# Editing a minibinder against a bacterial soluble ligand binding domain-containing protein

Target sequence: MQLRDALKQKLAEYAPAAEVSVIVGEVQSFNVSLIGKVQRANRYKLKTPTTVLDLLALAGGFSDFADPDRIVVLRPEPFSVQGRRTGQTYKRLPFNYKKVISAGGESENFALQPGDIVVVP

Starting binder sequence: DSDIKDILQELIKILMNSADEVKEILKKFDSEKAKEIIKKFEKILDKLKELEKEVEKEDSDGKEAMIELIGLIDYMEDVKEEVEEEVEKEEQ

This is the structural model for those sequences.
């Protein structure tokens, strides 16, 4: 059974001009790490799309003296020289808890990706 | 705790390996800018080695190394941009 074909057929019924691409069997688990001032700092194996807030909730929230306005996500990024991947670095993605939970801040609650390290100072 | 130190050690090793690889590639460039960038990566590697030793200390909880690594990662992103610019110049 091809999930990709079934989804394309359903979407064509609602929006025939829409372009849809689905990769069969794309749902896979991935690992992220959470370190710093949270109740349960650990490596987490995630099986569903998970945002930064979701991970913080899974960890039991902040511990004493956390600074939720200065949370940062370190995201792995391939580093290439002359078109060749030479390893990886990390991009620093700031996450401000107060902005995220404020009205209009939902877009700043981004989804985690494989290898992300969430740091709560 | 030991999980936090393990995560930090792994991060440090990944960054050291990446910095070494870029440095070796840049040694093939014959430009003053490439030599300047190589020196920046040498300082990055020195700092990473220092942080690795700090994380390995028995009485360290890793929190200060974590803060320093975040700052070092910001700096490495800046240096990465310099590498990309230098590579583009050579490809012309």
């Amino acid at each position: 059974m091809q999930l990709r074909d079934a989804l394309k057929q359903k979407l064509a019924e609602y929006a025939p001009a829409a372009e849809v691409s689905v990769i069969v069997g794309e749902v896979q688990s991935f690992n992220v790490s959470l370190i710093g001032k949270v109740q349960r700092a650990n490596r987490y194996k995630l099986k569903t799309p998970t945002t930064v807030l979701d991970l913080l909730a899974l960890a039991g929230g902040f511990s004493d003296f956390a600074d939720p306005d200065r949370i940062v996500v370190l995201r792995p990024e391939p580093f290439s020289v002359q078109g060749r991947r030479t390893g990886q670095t990390y991009k620093r993605l700031p996450f401000n808890y107060k902005k995220v939970i404020s009205a209009g801040g939902e877009s700043e609650n981004f989804a985690l990706q494989p290898g992300d390290i969430v740091v709560v100072p | 705790d030991s999980d936090i130190k393990d995560i930090l050690q792994e991060l440090i090793k990944i960054l050291m390996n990446s910095a070494d690889e870029v440095k070796e590639i840049l040694k093939k460039f014959d430009s003053e800018k490439a030599k300047e960038i190589i020196k920046k990566f040498e300082k990055i590697l020195d700092k990473l080695k220092e942080l690795e030793k700090e994380v390995e200390k028995e009485d360290s909880d890793g929190k200060e190394a974590m803060i320093e690594l975040i700052g070092l990662i910001d700096y490495m992103e800046d240096v990465k941009e310099e590498v990309e610019e230098e590579v583009e110049k050579e490809e012309q």

Nothing here was measured: every structure and every effect on binding is a prediction.

## I4T

In this model, I4T appeared to leave the binder far better at binding the target. In the binder's first helix, I4 had rested against target I35 and A41. Threonine kept the I35 contact and hydrogen-bonded to the backbone of target G36, suggesting that a small polar side chain suited this spot where a strand met a loop. This candidate became the running best.

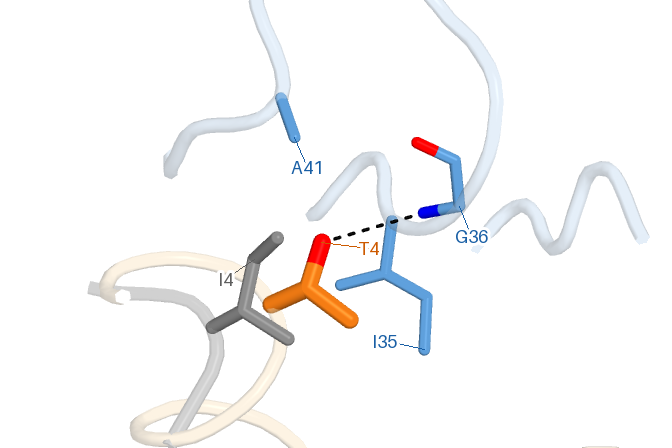
I4T beside target I35, G36 and A41, with the old side chain gray, the new one orange and target residues blue. In every panel, a dashed line is a polar contact in that particular model; the description keeps to bonds found in a majority of the models.

## I7F+I14K+I70M+D74I

I7F+I14K+I70M+D74I seemed to hurt predicted binding badly and was dropped. The candidate could not be placed reliably on the target, so its new contacts were unknown. Binder I7 had fitted against target S33, I35, N42 and R43, where phenylalanine may have been too bulky. D74I also removed a salt bridge to target R92. No single edit could be blamed.

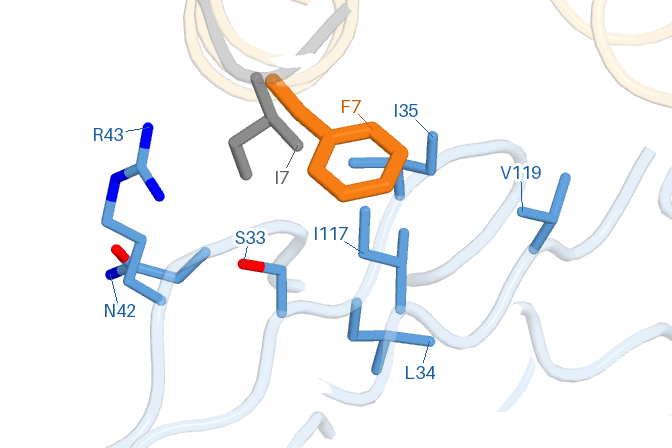
I7F near target I35 and R43, with the variant laid onto the earlier pose.

## S18F

For S18F, the computed call was better. Serine, midway along the first helix, had touched target G87 and hydrogen-bonded to the Q88 backbone. Phenylalanine instead lay against target F79, T86 and T89, while binder E21 gained a hydrogen bond to the target's G87 backbone. Burying the ring probably outweighed the lost serine bond and some contact lost at target Y90. The edit joined the running best.

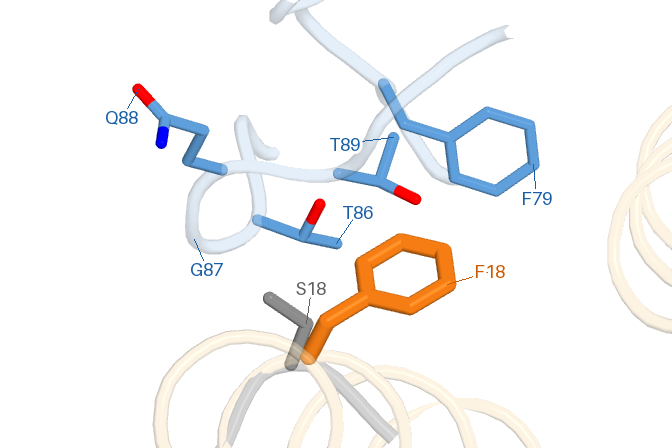
S18F among target F79, T86, G87, Q88 and T89.

## L72V

With L72V, predicted affinity was essentially preserved. Neither side chain at this third-helix position made lasting contact with the target, which probably explained the indifference. The running best kept leucine.

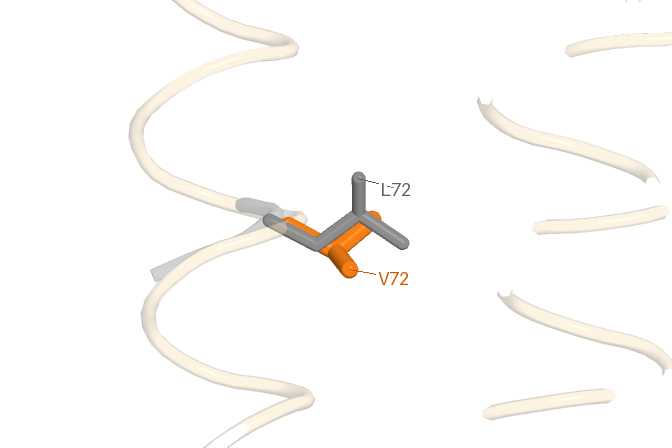
L72V, with no target residue close enough to draw.

## V87L

V87L appeared to leave the modelled binder far worse at binding and was discarded. Valine, late in the third helix, had touched target Q82; with leucine, no trustworthy binding arrangement emerged. The longer side chain may have crowded that target loop, though there were no contacts to confirm this.

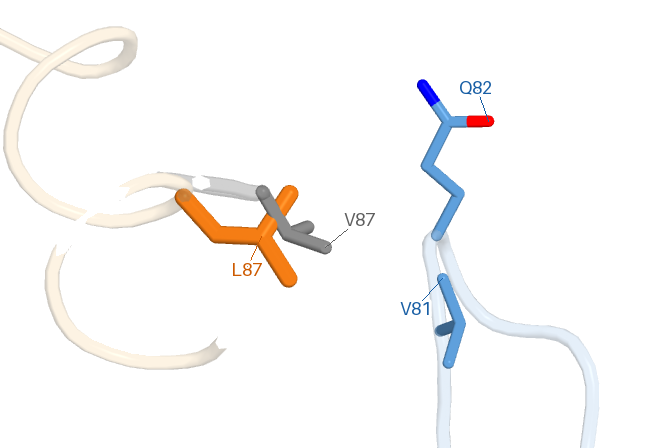
V87L near target V81 and Q82, with the variant laid onto the earlier pose.

## D3F+I7V+I25E+I70M

D3F+I7V+I25E+I70M seemed to help predicted binding. Binder D3 had touched only target N42, whereas F3 spread across S33, I35, A41, N42 and R43. The smaller V7 kept target I35 and I117 but released S33 and R43, perhaps making room for the ring.

Binder E25 kept isoleucine's contacts with target V81 and R84 and added a salt bridge to the arginine. Binder M70 held target V119 and exchanged V72 for L74. Binder E10 lost its salt bridge to target R43. All four edits entered the running best, their separate contributions unknown.

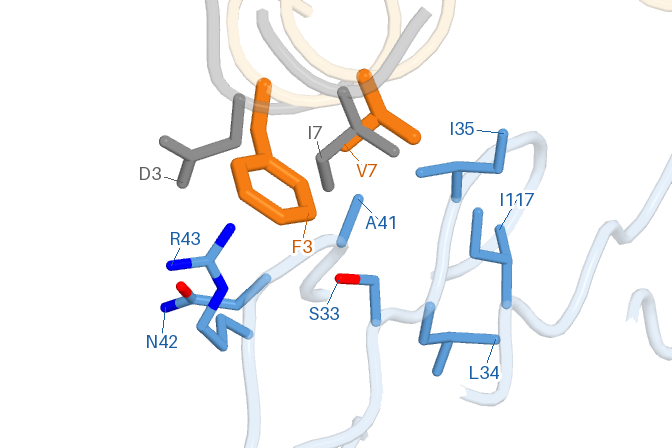
I7V and D3F beside target S33, I35, A41, N42, R43 and I117.

## I14Y+F18Y+E77Q+V87G

The computed call on I14Y+F18Y+E77Q+V87G was far worse. Binder Y14 added a hydrogen bond to target Q88 and contact with Y90, but Y18 lost target T86. Binder Q77 lacked glutamate's hydrogen bond to the target's R92 backbone, and G87 only grazed target Q82, where valine had met both V81 and Q82. The losses apparently outweighed the gains, and the set was dropped.

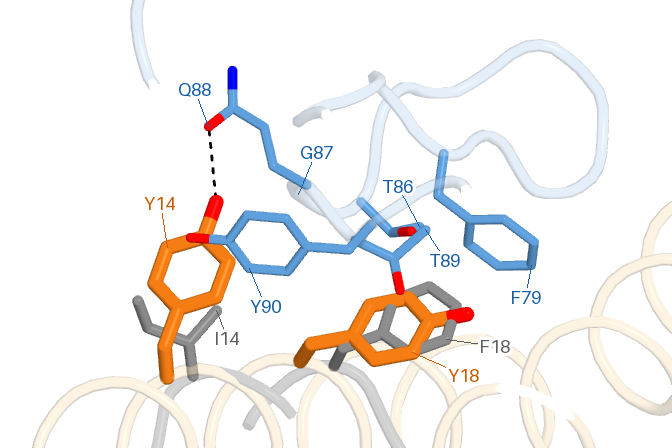
F18Y and I14Y near target F79, T86, Q88, T89 and Y90.

## E91N

Under E91N, expected affinity held about level. Near the binder's C-terminus, glutamate had only brushed target Q82, and asparagine hydrogen-bonded to it. An exposed bond competes with water and may have added little. The edit was not kept.

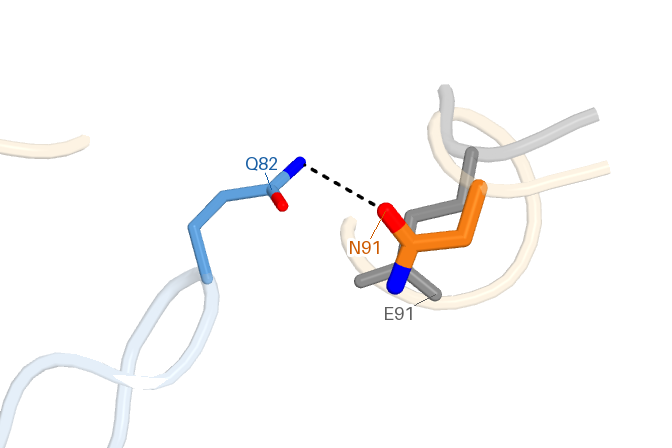
E91N beside target Q82.

## D1S

In the model, D1S left binding about as it was and was not adopted. The binder's first residue had skimmed target G36 and A41, and serine skimmed only A41. This end of the chain probably contributed little either way.

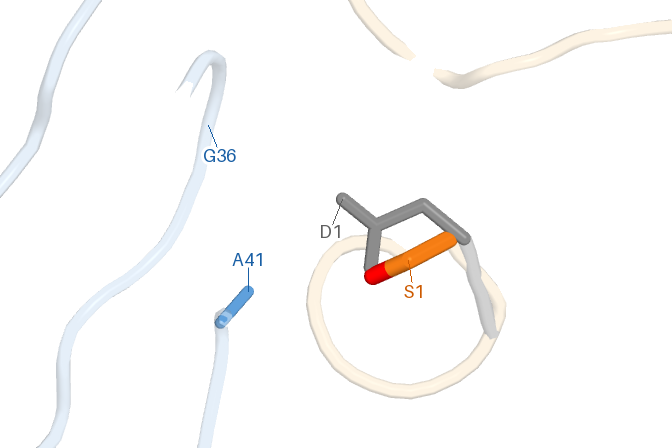
D1S near target G36 and A41.

## I14E

I14E seemed not to matter for predicted binding. Glutamate kept isoleucine's contact with target Q88 and added a hydrogen bond to Y90, while binder V22 and E25 lost some contact with target T86 and R84, respectively. These shifts may have cancelled. The running best kept isoleucine.

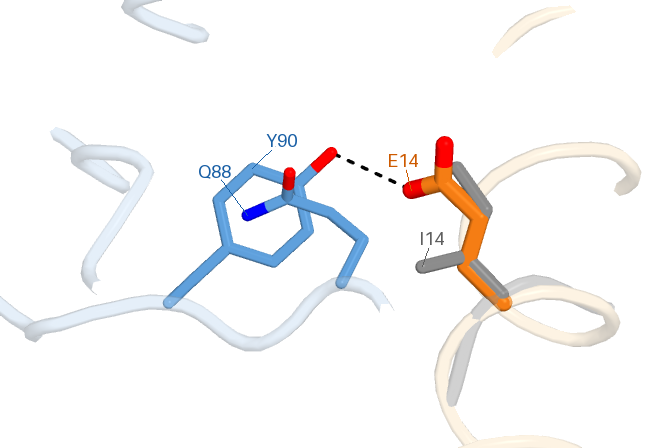
I14E beside target Q88 and Y90.

## E85D

For E85D, the computed call was no real difference. This third-helix position stayed clear of the target with either acid, so shortening it presumably disturbed nothing important. It was not carried forward.

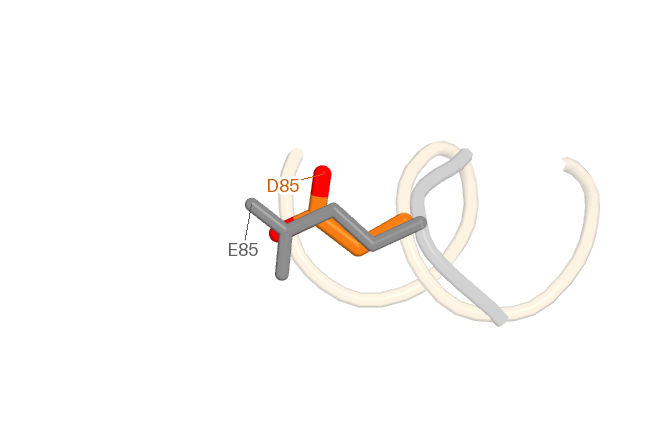
E85D, with no target residue within drawing range.

## F3N+F18L+F29Y+E84Y

With F3N+F18L+F29Y+E84Y, predicted affinity slipped. Binder N3 hydrogen-bonded to the target's A41 backbone but gave up S33, I35 and R43. Binder L18 traded target T86 for G87 and Q88, Y29 replaced snug contact with target V81 and Q82 with a hydrogen bond to Q82, and Y84 stayed against target F79. Losing the rings at 3 and 18 was a plausible but unproven cause. None of the edits was kept.

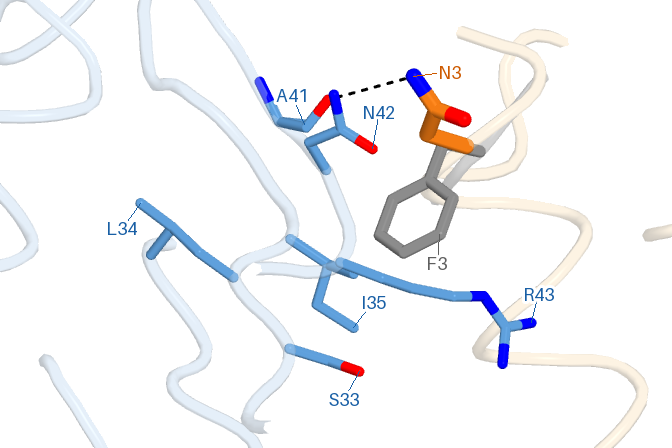
F3N beside target S33, I35, A41, N42 and R43.

## T4H+E21Q+E25Q+E77W

T4H+E21Q+E25Q+E77W appeared to make modelled binding far worse and was set aside. The binder docked differently: H4 left target I35 and G36 for R92, while W77 left R92 for the patch around I35 and R43. Binder Q21 and Q25 lost touch with the target, ending the G87 backbone bond and the R84 salt bridge. With the whole pose changed, these contacts could not single out a cause.

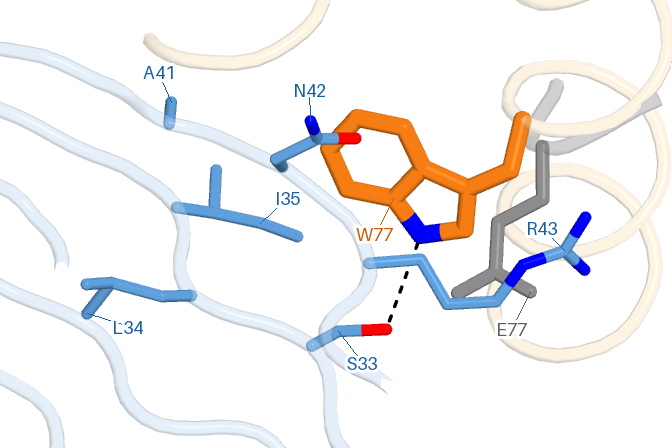
E77W near target S33, I35 and R43, with the old binder laid onto the new pose.

## E21K+K28D+F29S+E84W

E21K+K28D+F29S+E84W seemed to hurt predicted binding. Binder K21 touched target F79 and T86 but lacked the G87 backbone bond. K28D removed a positive charge near target R84 without forming a salt bridge. In the binder's loop, S29 no longer reached target V81 or Q82, and W84 in the third helix came off target F79. Weaker cover of this nonpolar region may have been responsible. The running best stood.

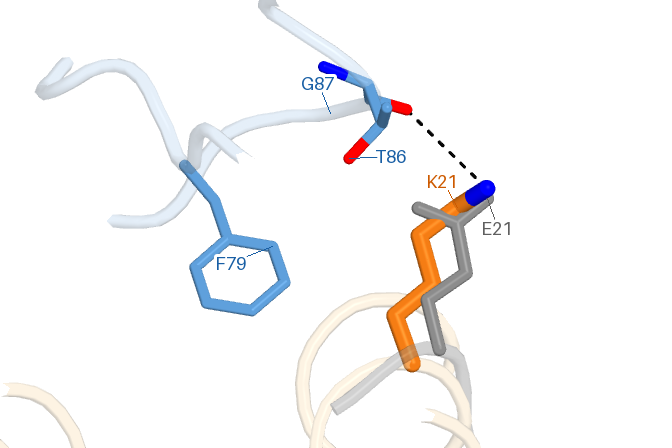
E21K near target F79, T86 and G87.

## E21A

E21A drew a computed call of about the same. Alanine still touched target T86 but lost the hydrogen bond to the G87 backbone. That bond therefore looked dispensable, and its loss alone was unlikely to explain the earlier setbacks. Glutamate was retained.

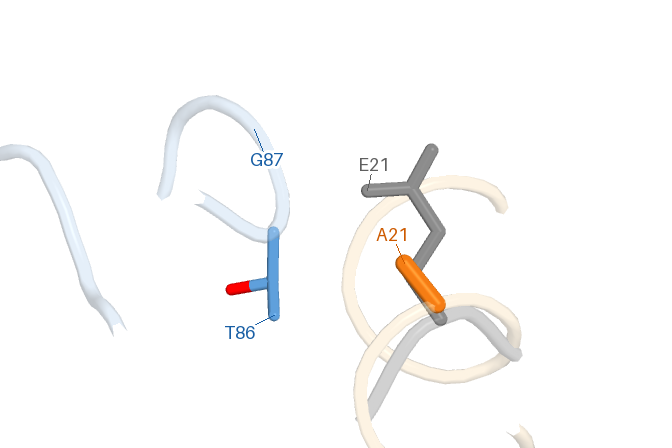
E21A beside target T86 and G87.

## M66F

With M66F, predicted affinity fell steeply. Methionine had reached from the third helix to target I35, G36, V119 and P121; phenylalanine kept only the last two. Binder I14, F18 and E25 also lost contacts farther away. A rigid ring probably could not follow the surface as flexible methionine had, and the edit was rejected.

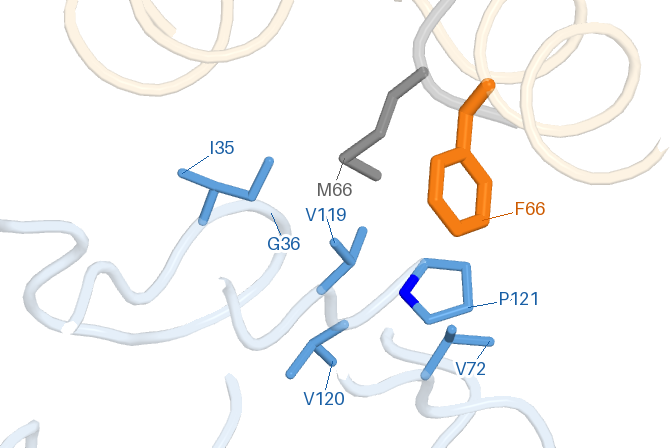
M66F among target I35, G36, V119 and P121.

## F3E+F18Y+E84K+E90M

In this model, F3E+F18Y+E84K+E90M left the binder far worse at binding, with no dependable placement on the target. The edits put a charge where binder F3 had covered target I35, added a hydroxyl to the ring beside target F79, and reversed a charge next to that same residue. Binder E90 had scarcely reached target Q82. Their effects could not be separated, and none was kept.

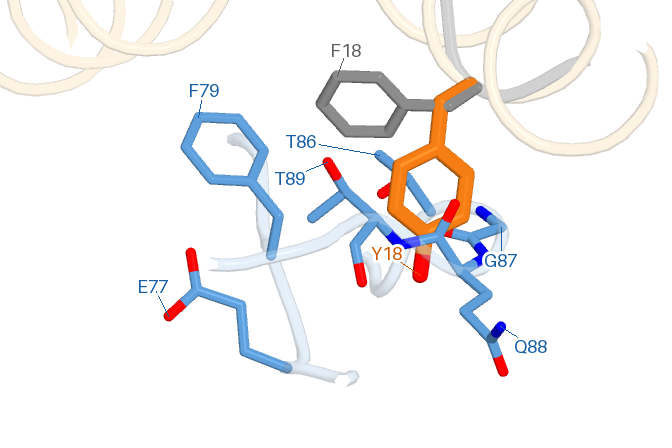
F18Y near target F79, T86 and T89, with the variant laid onto the earlier pose.

## What the predictions favor

The overall best carried D3F+I4T+I7V+S18F+I25E+I70M. It was predicted to bind far better than the start, through a confidently modelled interface.

Final sequence: DSFTKDVLQELIKILMNFADEVKEELKKFDSEKAKEIIKKFEKILDKLKELEKEVEKEDSDGKEAMIELMGLIDYMEDVKEEVEEEVEKEEQ

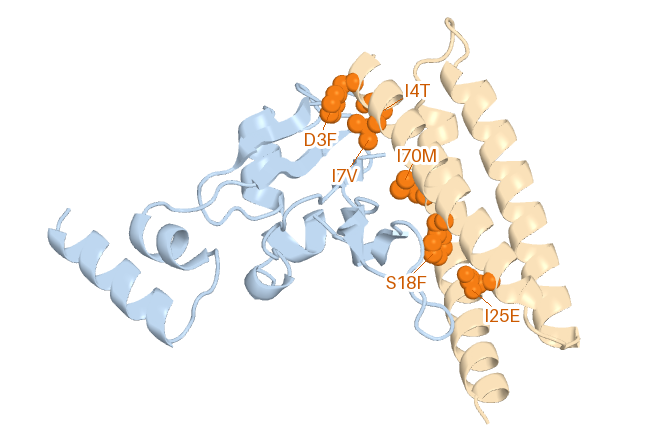
The final complex, with the target pale blue, the binder pale orange and side chains that differ from the start as orange spheres.

Around target I35, G36 and V119, the predictions favor a small hydrogen-bonding threonine at binder position 4 and a flexible methionine at 66. Phenylalanine at 3, valine at 7 and methionine at 70 fit here too, although they were adopted only as part of a group.

Along the target stretch from F79 to T89, they favor phenylalanine at binder position 18 and valine at 87. The best design also placed binder F29 against target V81 and Q82, and met target R84 and R92 with binder E25, D74 and E77, though none of these was tested alone.

The predictions argue against added bulk at 66 or 87 and, less directly, against combinations that strip away the aromatic contacts or acidic partners. Single edits at binder positions 1, 14, 21, 72, 85 and 91 changed little, even when they added a hydrogen bond. Above all, the models favor side chains shaped to fit the target's surfaces around I35 and F79.